# Mutating a minibinder against xanthine dehydrogenase

The target is xanthine dehydrogenase from Chloroflexota.

Target sequence: MKNVYLEASSLAERDEKFVLATVVNTSGSTPQKPGACLLVRSDGSTVGTLGGGCVEGDIWFAAKEALRHNSEPIYKDYFLNEEIAAQDGLVCGGSMYFYIEPVLDPSSYTDLTKAISNAYDGVGAVAVATVVNSNNGNIGKRITILPSGKAEGTLGNKALDEEAINSAISCMPMGKTHRFETSSGDEIFVVAYTSPPSILLIGGGHVNVATAAIAESVGFRVFVADDRKEFANKDRFPMAEKLFVGPYKDSVKQFDITPNTAIVVASRGHQFDDVALEKAAETEAGYVGLIGSKRKTLLIYESMLKNGISIDRIKSIHAPVGLDLGGRDPSEIAISIVSEILAWRHGKTGKSLKIDDGLIERLVSKNSLSEEIQ

Starting binder sequence: MIFFSERSVEEMREFGSGRPSPESRILLELFAEYFRRGNEANRERMVRFLRDHGLEEFLDALLSRL

Structure prediction before any mutation:
Amino acid sequence: MKNVYLEASSLAERDEKFVLATVVNTSGSTPQKPGACLLVRSDGSTVGTLGGGCVEGDIWFAAKEALRHNSEPIYKDYFLNEEIAAQDGLVCGGSMYFYIEPVLDPSSYTDLTKAISNAYDGVGAVAVATVVNSNNGNIGKRITILPSGKAEGTLGNKALDEEAINSAISCMPMGKTHRFETSSGDEIFVVAYTSPPSILLIGGGHVNVATAAIAESVGFRVFVADDRKEFANKDRFPMAEKLFVGPYKDSVKQFDITPNTAIVVASRGHQFDDVALEKAAETEAGYVGLIGSKRKTLLIYESMLKNGISIDRIKSIHAPVGLDLGGRDPSEIAISIVSEILAWRHGKTGKSLKIDDGLIERLVSKNSLSEEIQ
Amino acid sequence: MIFFSERSVEEMREFGSGRPSPESRILLELFAEYFRRGNEANRERMVRFLRDHGLEEFLDALLSRL
Repeated sequence: MKNVYLEASSLAERDEKFVLATVVNTSGSTPQKPGACLLVRSDGSTVGTLGGGCVEGDIWFAAKEALRHNSEPIYKDYFLNEEIAAQDGLVCGGSMYFYIEPVLDPSSYTDLTKAISNAYDGVGAVAVATVVNSNNGNIGKRITILPSGKAEGTLGNKALDEEAINSAISCMPMGKTHRFETSSGDEIFVVAYTSPPSILLIGGGHVNVATAAIAESVGFRVFVADDRKEFANKDRFPMAEKLFVGPYKDSVKQFDITPNTAIVVASRGHQFDDVALEKAAETEAGYVGLIGSKRKTLLIYESMLKNGISIDRIKSIHAPVGLDLGGRDPSEIAISIVSEILAWRHGKTGKSLKIDDGLIERLVSKNSLSEEIQ
Repeated sequence: MIFFSERSVEEMREFGSGRPSPESRILLELFAEYFRRGNEANRERMVRFLRDHGLEEFLDALLSRL
């Protein structure tokens, strides 16, 4: 996604036409989710993906035609029939819905594409709501929303603009999408653009060294703090975007903490863990975890309650941190930590997707009964 | 399914007259690139579409360019 909007910003600044094709809705199983985007340059080269295969080739062609004809934006459905799915190795029976937008006046997009690109670099946030399908001539109407709720443009009426603004504010913290329909049958697609998720590792021990590496590999910006220089340096954390060496009470102040930030406190000693966890709990961080024992954690919680940290905030803390994977090696523990953080980000539990034995046993019983009847 | 504008279909039909416009020749090159980028399923569906719509002269021009 970032590379698409870096290129869009570059093309807009050079006043070069391009096409953005975006997945705005899906039904059934599909190779991509809403928000996936393909940029098609005038020479036919691309940035991004819609999932490859027949689907991407067909949408690429539609994008080139739209550009060649200087078309209005296009809403296009695409059914993944058995023939297409089998030949591409894709899921059979799903549908994808595309919004294909030729950018015919690229210089008018400069401010928007720059704002989106800056958001991906950790500077600000922006959301866009667009009429992506309409029987009322409204396709392409757009409103751009800042975190303050300040907006430019309109979807055609104040009530709809306010609904889009509220949806945009809800989507911004995590960079989510949302789709809804109006009473007149128009389809609105909301996309929020924000920085990649970030992780602040308080304590530079072996578990957090491994956690940093895994978190970076799945797209987290990595921040590290320790009061000891030998544990917070580029040799231990080459992927760290920012390092802080200093008192734990000052650690969180050094970093831009947002609801899209996970803080992991490595257990070091009761005095340090109390301060670090309390300061982390006082931030806007969406995830706070402690590497440590249940007993040590409960003592820290007791202190935090006395110091005025709300019960709801304490209940939100992941301590001991991580999914129960049984790992004992620092790398195995790190996988369990990052897995729990990913589950938190996606609103999931980390539960196994394995088919339940009870369902299998019911199938066995059903087949045995069918045989007895015959 | 493959989707085309009515304008593009009209441009493809110009090959039947033997005097395709510059726009129709650009469309021919676009189809050639689509064939090179696509897999066998993309190509088969496109050939079937062109034949079903009576665009054999365009198809012949396309195949000779590949």

All structures and binding effects described here are computed rather than measured.

## Trial 1: p.Phe3Val and p.Asn42Tyr

The binder's loop residue Phe3 grazes target Lys76. Its Asn42, in helix 3, rests against target Cys54 and hydrogen-bonds to that residue's backbone and to Asp58. When p.Phe3Val and p.Asn42Tyr are modeled together, the complex is greatly destabilized. No reliable pose emerges. Tyrosine may be too bulky for the asparagine's site, but the two mutations cannot be judged separately.

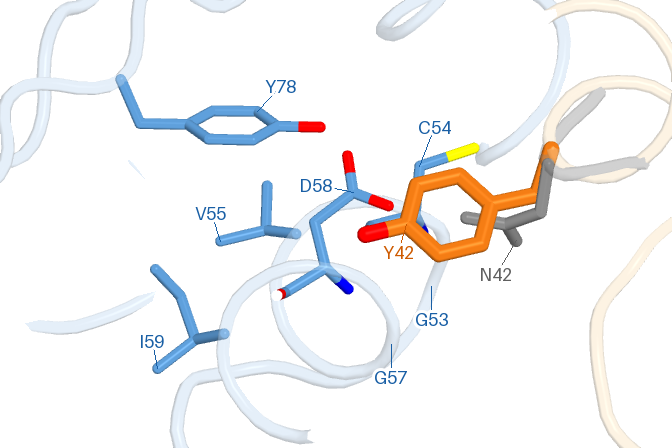
Binder p.Asn42Tyr is overlaid on the earlier pose, with the old side chain gray, the new one orange, and target residues, including Cys54 and Asp58, blue. These views use one predicted model apiece and draw its polar contacts as dashes; only those that persist from model to model count as bonds in the text.

## Trial 2: p.Asn42Gln

This mutation keeps the binder amide that bonds to target Cys54 and Asp58 but adds a methylene. It is expected to weaken the complex severely. The binder cannot be placed with confidence, suggesting that in this background the longer side chain misaligns those hydrogen bonds.

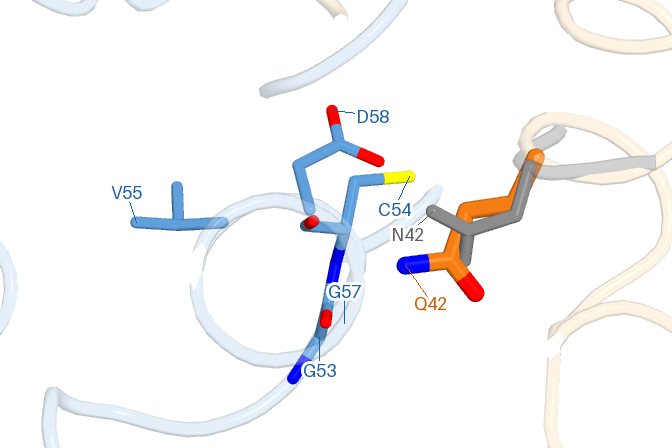
Binder p.Asn42Gln is overlaid on the earlier pose beside target Cys54 and Asp58.

## Trial 3: p.Phe3Tyr, p.Ile26Glu and p.Asn42Gln

The same replacement of binder Asn42 now accompanies mutations of Phe3, near target Lys76, and of Ile26, which leans from helix 2 onto target Arg68. Grafting all three onto the starting design improves its predicted grip, and this variant becomes the template for further mutation.

Binder Tyr3 settles against target Lys76, Glu26 only brushes target Arg68, and Gln42 touches target Cys54 without the former hydrogen bonds. Binder Glu11 replaces Ser8 as the hydrogen-bond partner of target His69. The companion mutations apparently offset or alter the glutamine's effect, though neither is isolated.

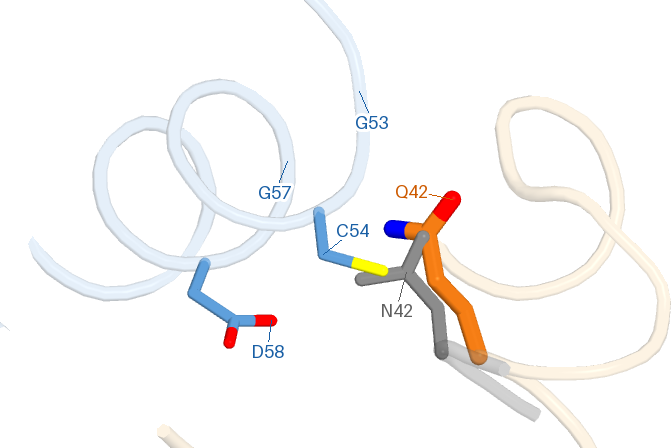
Binder p.Asn42Gln is shown with target Gly53, Cys54, Gly57 and Asp58.

## Trial 4: p.Arg7Glu

Binder Arg7, in helix 1, lies against target His69. Modeling p.Arg7Glu suggests poorer binding. The histidine contact survives, while binder Glu26 closes on target Arg68 and binder Gln42 gains a hydrogen bond to target Asp58. These contacts do not explain the loss; perhaps negative charge is unwelcome on a helix that faces target Glu65.

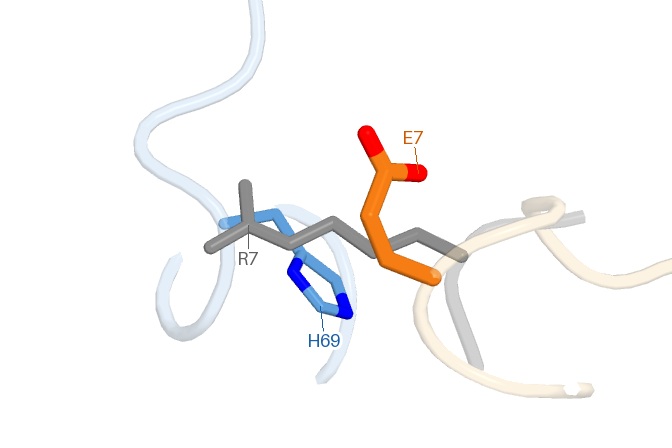
Binder p.Arg7Glu is shown beside target His69.

## Trial 5: p.Leu27Asp

Binder Leu27, in helix 2, sits against target Arg68. The p.Leu27Asp variant is predicted to bind far more weakly than the template, and it has no dependable pose. Aspartate could in principle pair with arginine, but it is short and costly to desolvate, so the position probably needs nonpolar surface.

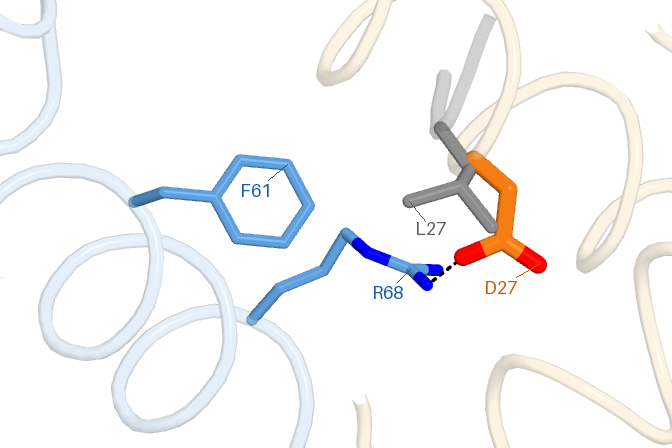
Binder p.Leu27Asp is shown with target Phe61 and Arg68.

## Trial 6: p.Ser8Thr and p.Leu30Val

Binder Ser8, in helix 1, hydrogen-bonds to target Glu65, and binder Leu30, in helix 2, nestles among target Trp60, Phe61 and Lys64. Relative to the template, p.Ser8Thr with p.Leu30Val makes the computed interaction much weaker. The binding geometry is left unresolved. Both new residues are beta-branched, which can strain helices, but this trial cannot apportion the blame.

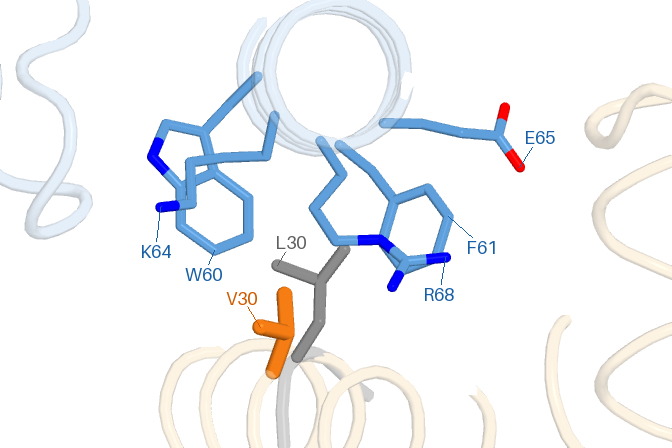
Binder p.Leu30Val is overlaid on the earlier pose near target Trp60, Phe61 and Lys64.

## Trial 7: p.Ile2Leu and p.Ser8Thr

The binder's loop residue Ile2 skims target Asp58, while its Ser8 bonds to target Glu65. When p.Ile2Leu and p.Ser8Thr are modeled, the complex is stabilized, and both enter the template.

Binder Thr8 keeps the hydrogen bond, and Leu2 makes fuller contact with target Asp58. That closer fit may supply the gain, although it is not tested alone. Threonine at position 8 is evidently tolerable here.

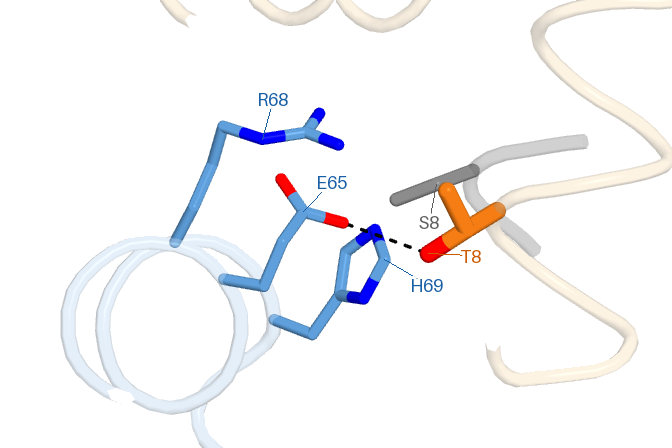
Binder p.Ser8Thr is shown with target Glu65, Arg68 and His69.

## Trial 8: p.Thr8Ile, p.Glu11Lys and p.Asn39Asp

Binder Thr8 hydrogen-bonds to target Glu65, and the binder's loop residue Asn39 to target Gln87. Binder Glu11, in helix 1, forms a salt bridge with target Arg68 and a hydrogen bond with His69. Together, the three mutations are expected to weaken the complex drastically.

No trustworthy pose remains. Isoleucine lacks the hydroxyl, lysine would face a positive arginine, and aspartate lacks the amide donor, so any of them could contribute.

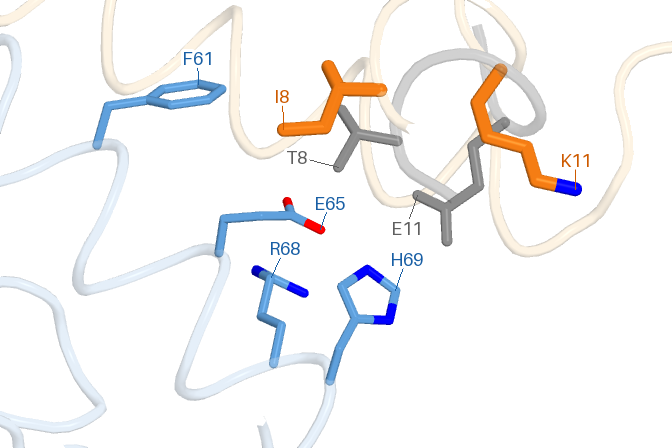
Binder p.Thr8Ile and p.Glu11Lys are shown near target Glu65, Arg68 and His69.

## Trial 9: p.Phe31Met

Binder Phe31, in helix 2, meets target Phe61. Grafting p.Phe31Met onto the template tightens its predicted grip, and the mutation is carried forward.

Methionine keeps that contact, and binder Leu27 shifts from target Arg68 to Phe61. A flexible thioether side chain plausibly molds around the target's ring better than a rigid phenyl does, leaving room for the leucine to join it.

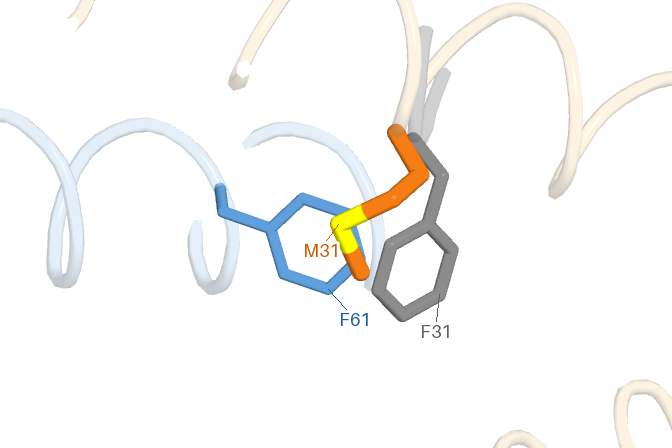
Binder p.Phe31Met is shown beside target Phe61.

## Trial 10: p.Arg7Glu and p.Phe49Leu

Binder Arg7 rests on target His69, whereas binder Phe49, in helix 3, has no persistent partner on the target. The calculation for p.Arg7Glu with p.Phe49Leu suggests poorer binding. Binder Glu7 still touches the histidine, and Leu49 likewise lacks a steady partner. Given trial 4, the charge reversal is the likelier cause.

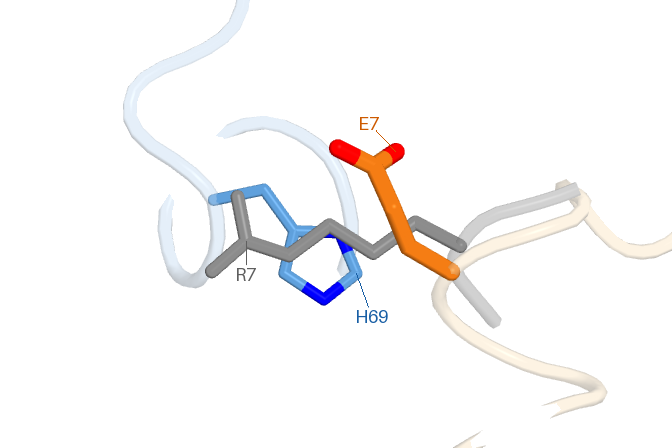
Binder p.Arg7Glu is shown with target His69.

## Trial 11: p.Leu30Val

Binder Leu30 now contacts target Trp60, Phe61, Lys64 and Glu65. With p.Leu30Val alone, predicted binding is about on par with the template, which keeps its leucine.

Valine retains all but the glutamate contact. Elsewhere, binder Leu27 regains target Arg68, binder Gln42 bonds to the target's Cys54 backbone, and binder Tyr3 loses its packing against target Lys76. These shifts may roughly cancel. Since Thr8 is also present, the large loss in trial 6 seems to depend on that earlier background, which lacks Leu2 and Met31.

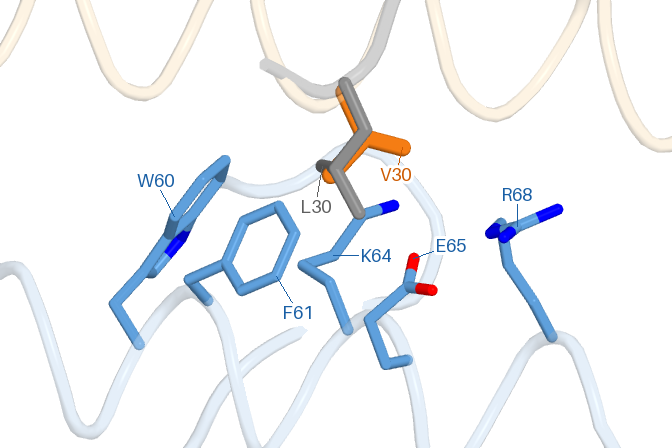
Binder p.Leu30Val is shown with target Trp60, Phe61, Lys64 and Glu65.

## Trial 12: p.Arg7Phe, p.Leu30Pro and p.Arg45Ala

Binder Arg7 touches target His69, binder Leu30 covers the patch around target Trp60 and Phe61, and binder Arg45, in helix 3, forms a salt bridge with target Asp58. Relative to the template, these mutations make the modeled interaction far weaker.

No convincing arrangement is found. Proline probably disrupts helix 2, and alanine cannot keep the salt bridge, but the share of each mutation is unknown.

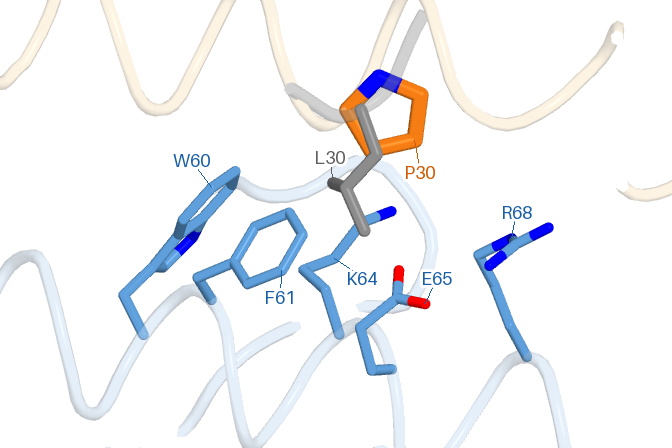
Binder p.Leu30Pro is shown near target Trp60, Phe61 and Lys64.

## Trial 13: p.Phe4Leu and p.Arg7Glu

The binder's loop residue Phe4 lies against target Phe61, and its Arg7 against target His69. When p.Phe4Leu and p.Arg7Glu are modeled, the complex is destabilized.

Both contacts persist. Binder Gln42 gains a hydrogen bond to the target's Cys54 backbone, while binder Ala41 loses target Gln87. Every variant carrying Glu7 fares worse, which points toward charge and leaves the effect of Leu4 uncertain.

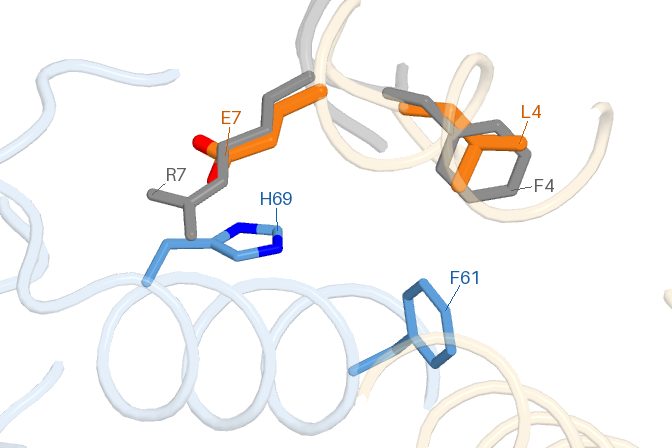
Binder p.Phe4Leu and p.Arg7Glu are shown with target Phe61 and His69.

## Trial 14: p.Leu27Asp, p.Leu30Phe and p.Arg37Glu

Along binder helix 2, Leu27 touches target Phe61, Arg37 touches target Trp60, and Leu30 spans both rings. The triple variant is predicted to bind much more weakly than the template, and its placement is uncertain. Trial 5 suggests the aspartate could suffice, although crowding by phenylalanine or the added glutamate charge may contribute.

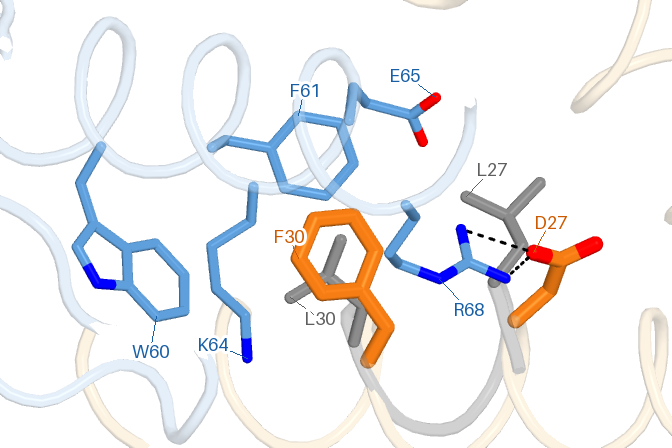
Binder p.Leu27Asp and p.Leu30Phe are shown near target Trp60, Phe61 and Arg68.

## The final design and what the target wants

The best design comes from trial 9 and is predicted to bind far better than the start, with a confidently modeled interface. It carries p.Ile2Leu, p.Phe3Tyr, p.Ser8Thr, p.Ile26Glu, p.Phe31Met and p.Asn42Gln.

Final binder sequence: MLYFSERTVEEMREFGSGRPSPESRELLELMAEYFRRGNEAQRERMVRFLRDHGLEEFLDALLSRL

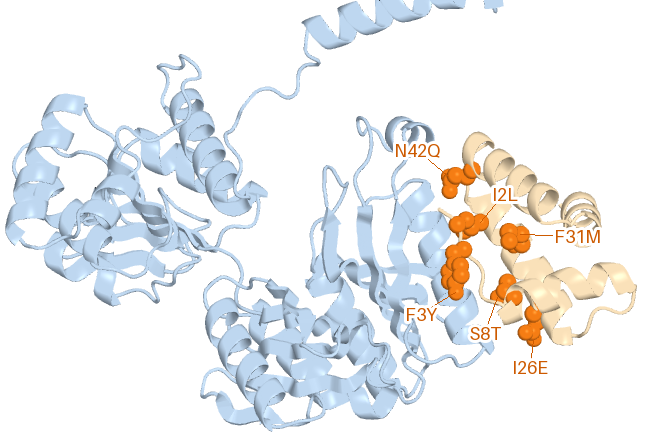
The whole final complex is shown with the target pale blue, the binder pale orange, and side chains that differ from the start as orange spheres.

The predictions favor a nonpolar cover over target Trp60 and Phe61, built from binder Phe4, Leu27, a flexible Met31, and leucine at position 30, where valine also serves in the final background. Binder Glu33, Tyr34 and Arg37 pack around the same rings.

Around this core they favor complementary polar groups on the binder: a hydroxyl at position 8 for target Glu65, Glu11 for target Arg68 and His69, and Tyr34 and Arg45 for target Asp58. Binder Leu2 and Tyr3 add loop packing, though neither is tested alone.

They disfavor glutamate at binder position 7, aspartate at 27, and combinations that put proline in helix 2 or strip away the polar pairings. Position 42 accepts asparagine or glutamine, but glutamine appears workable only alongside other mutations.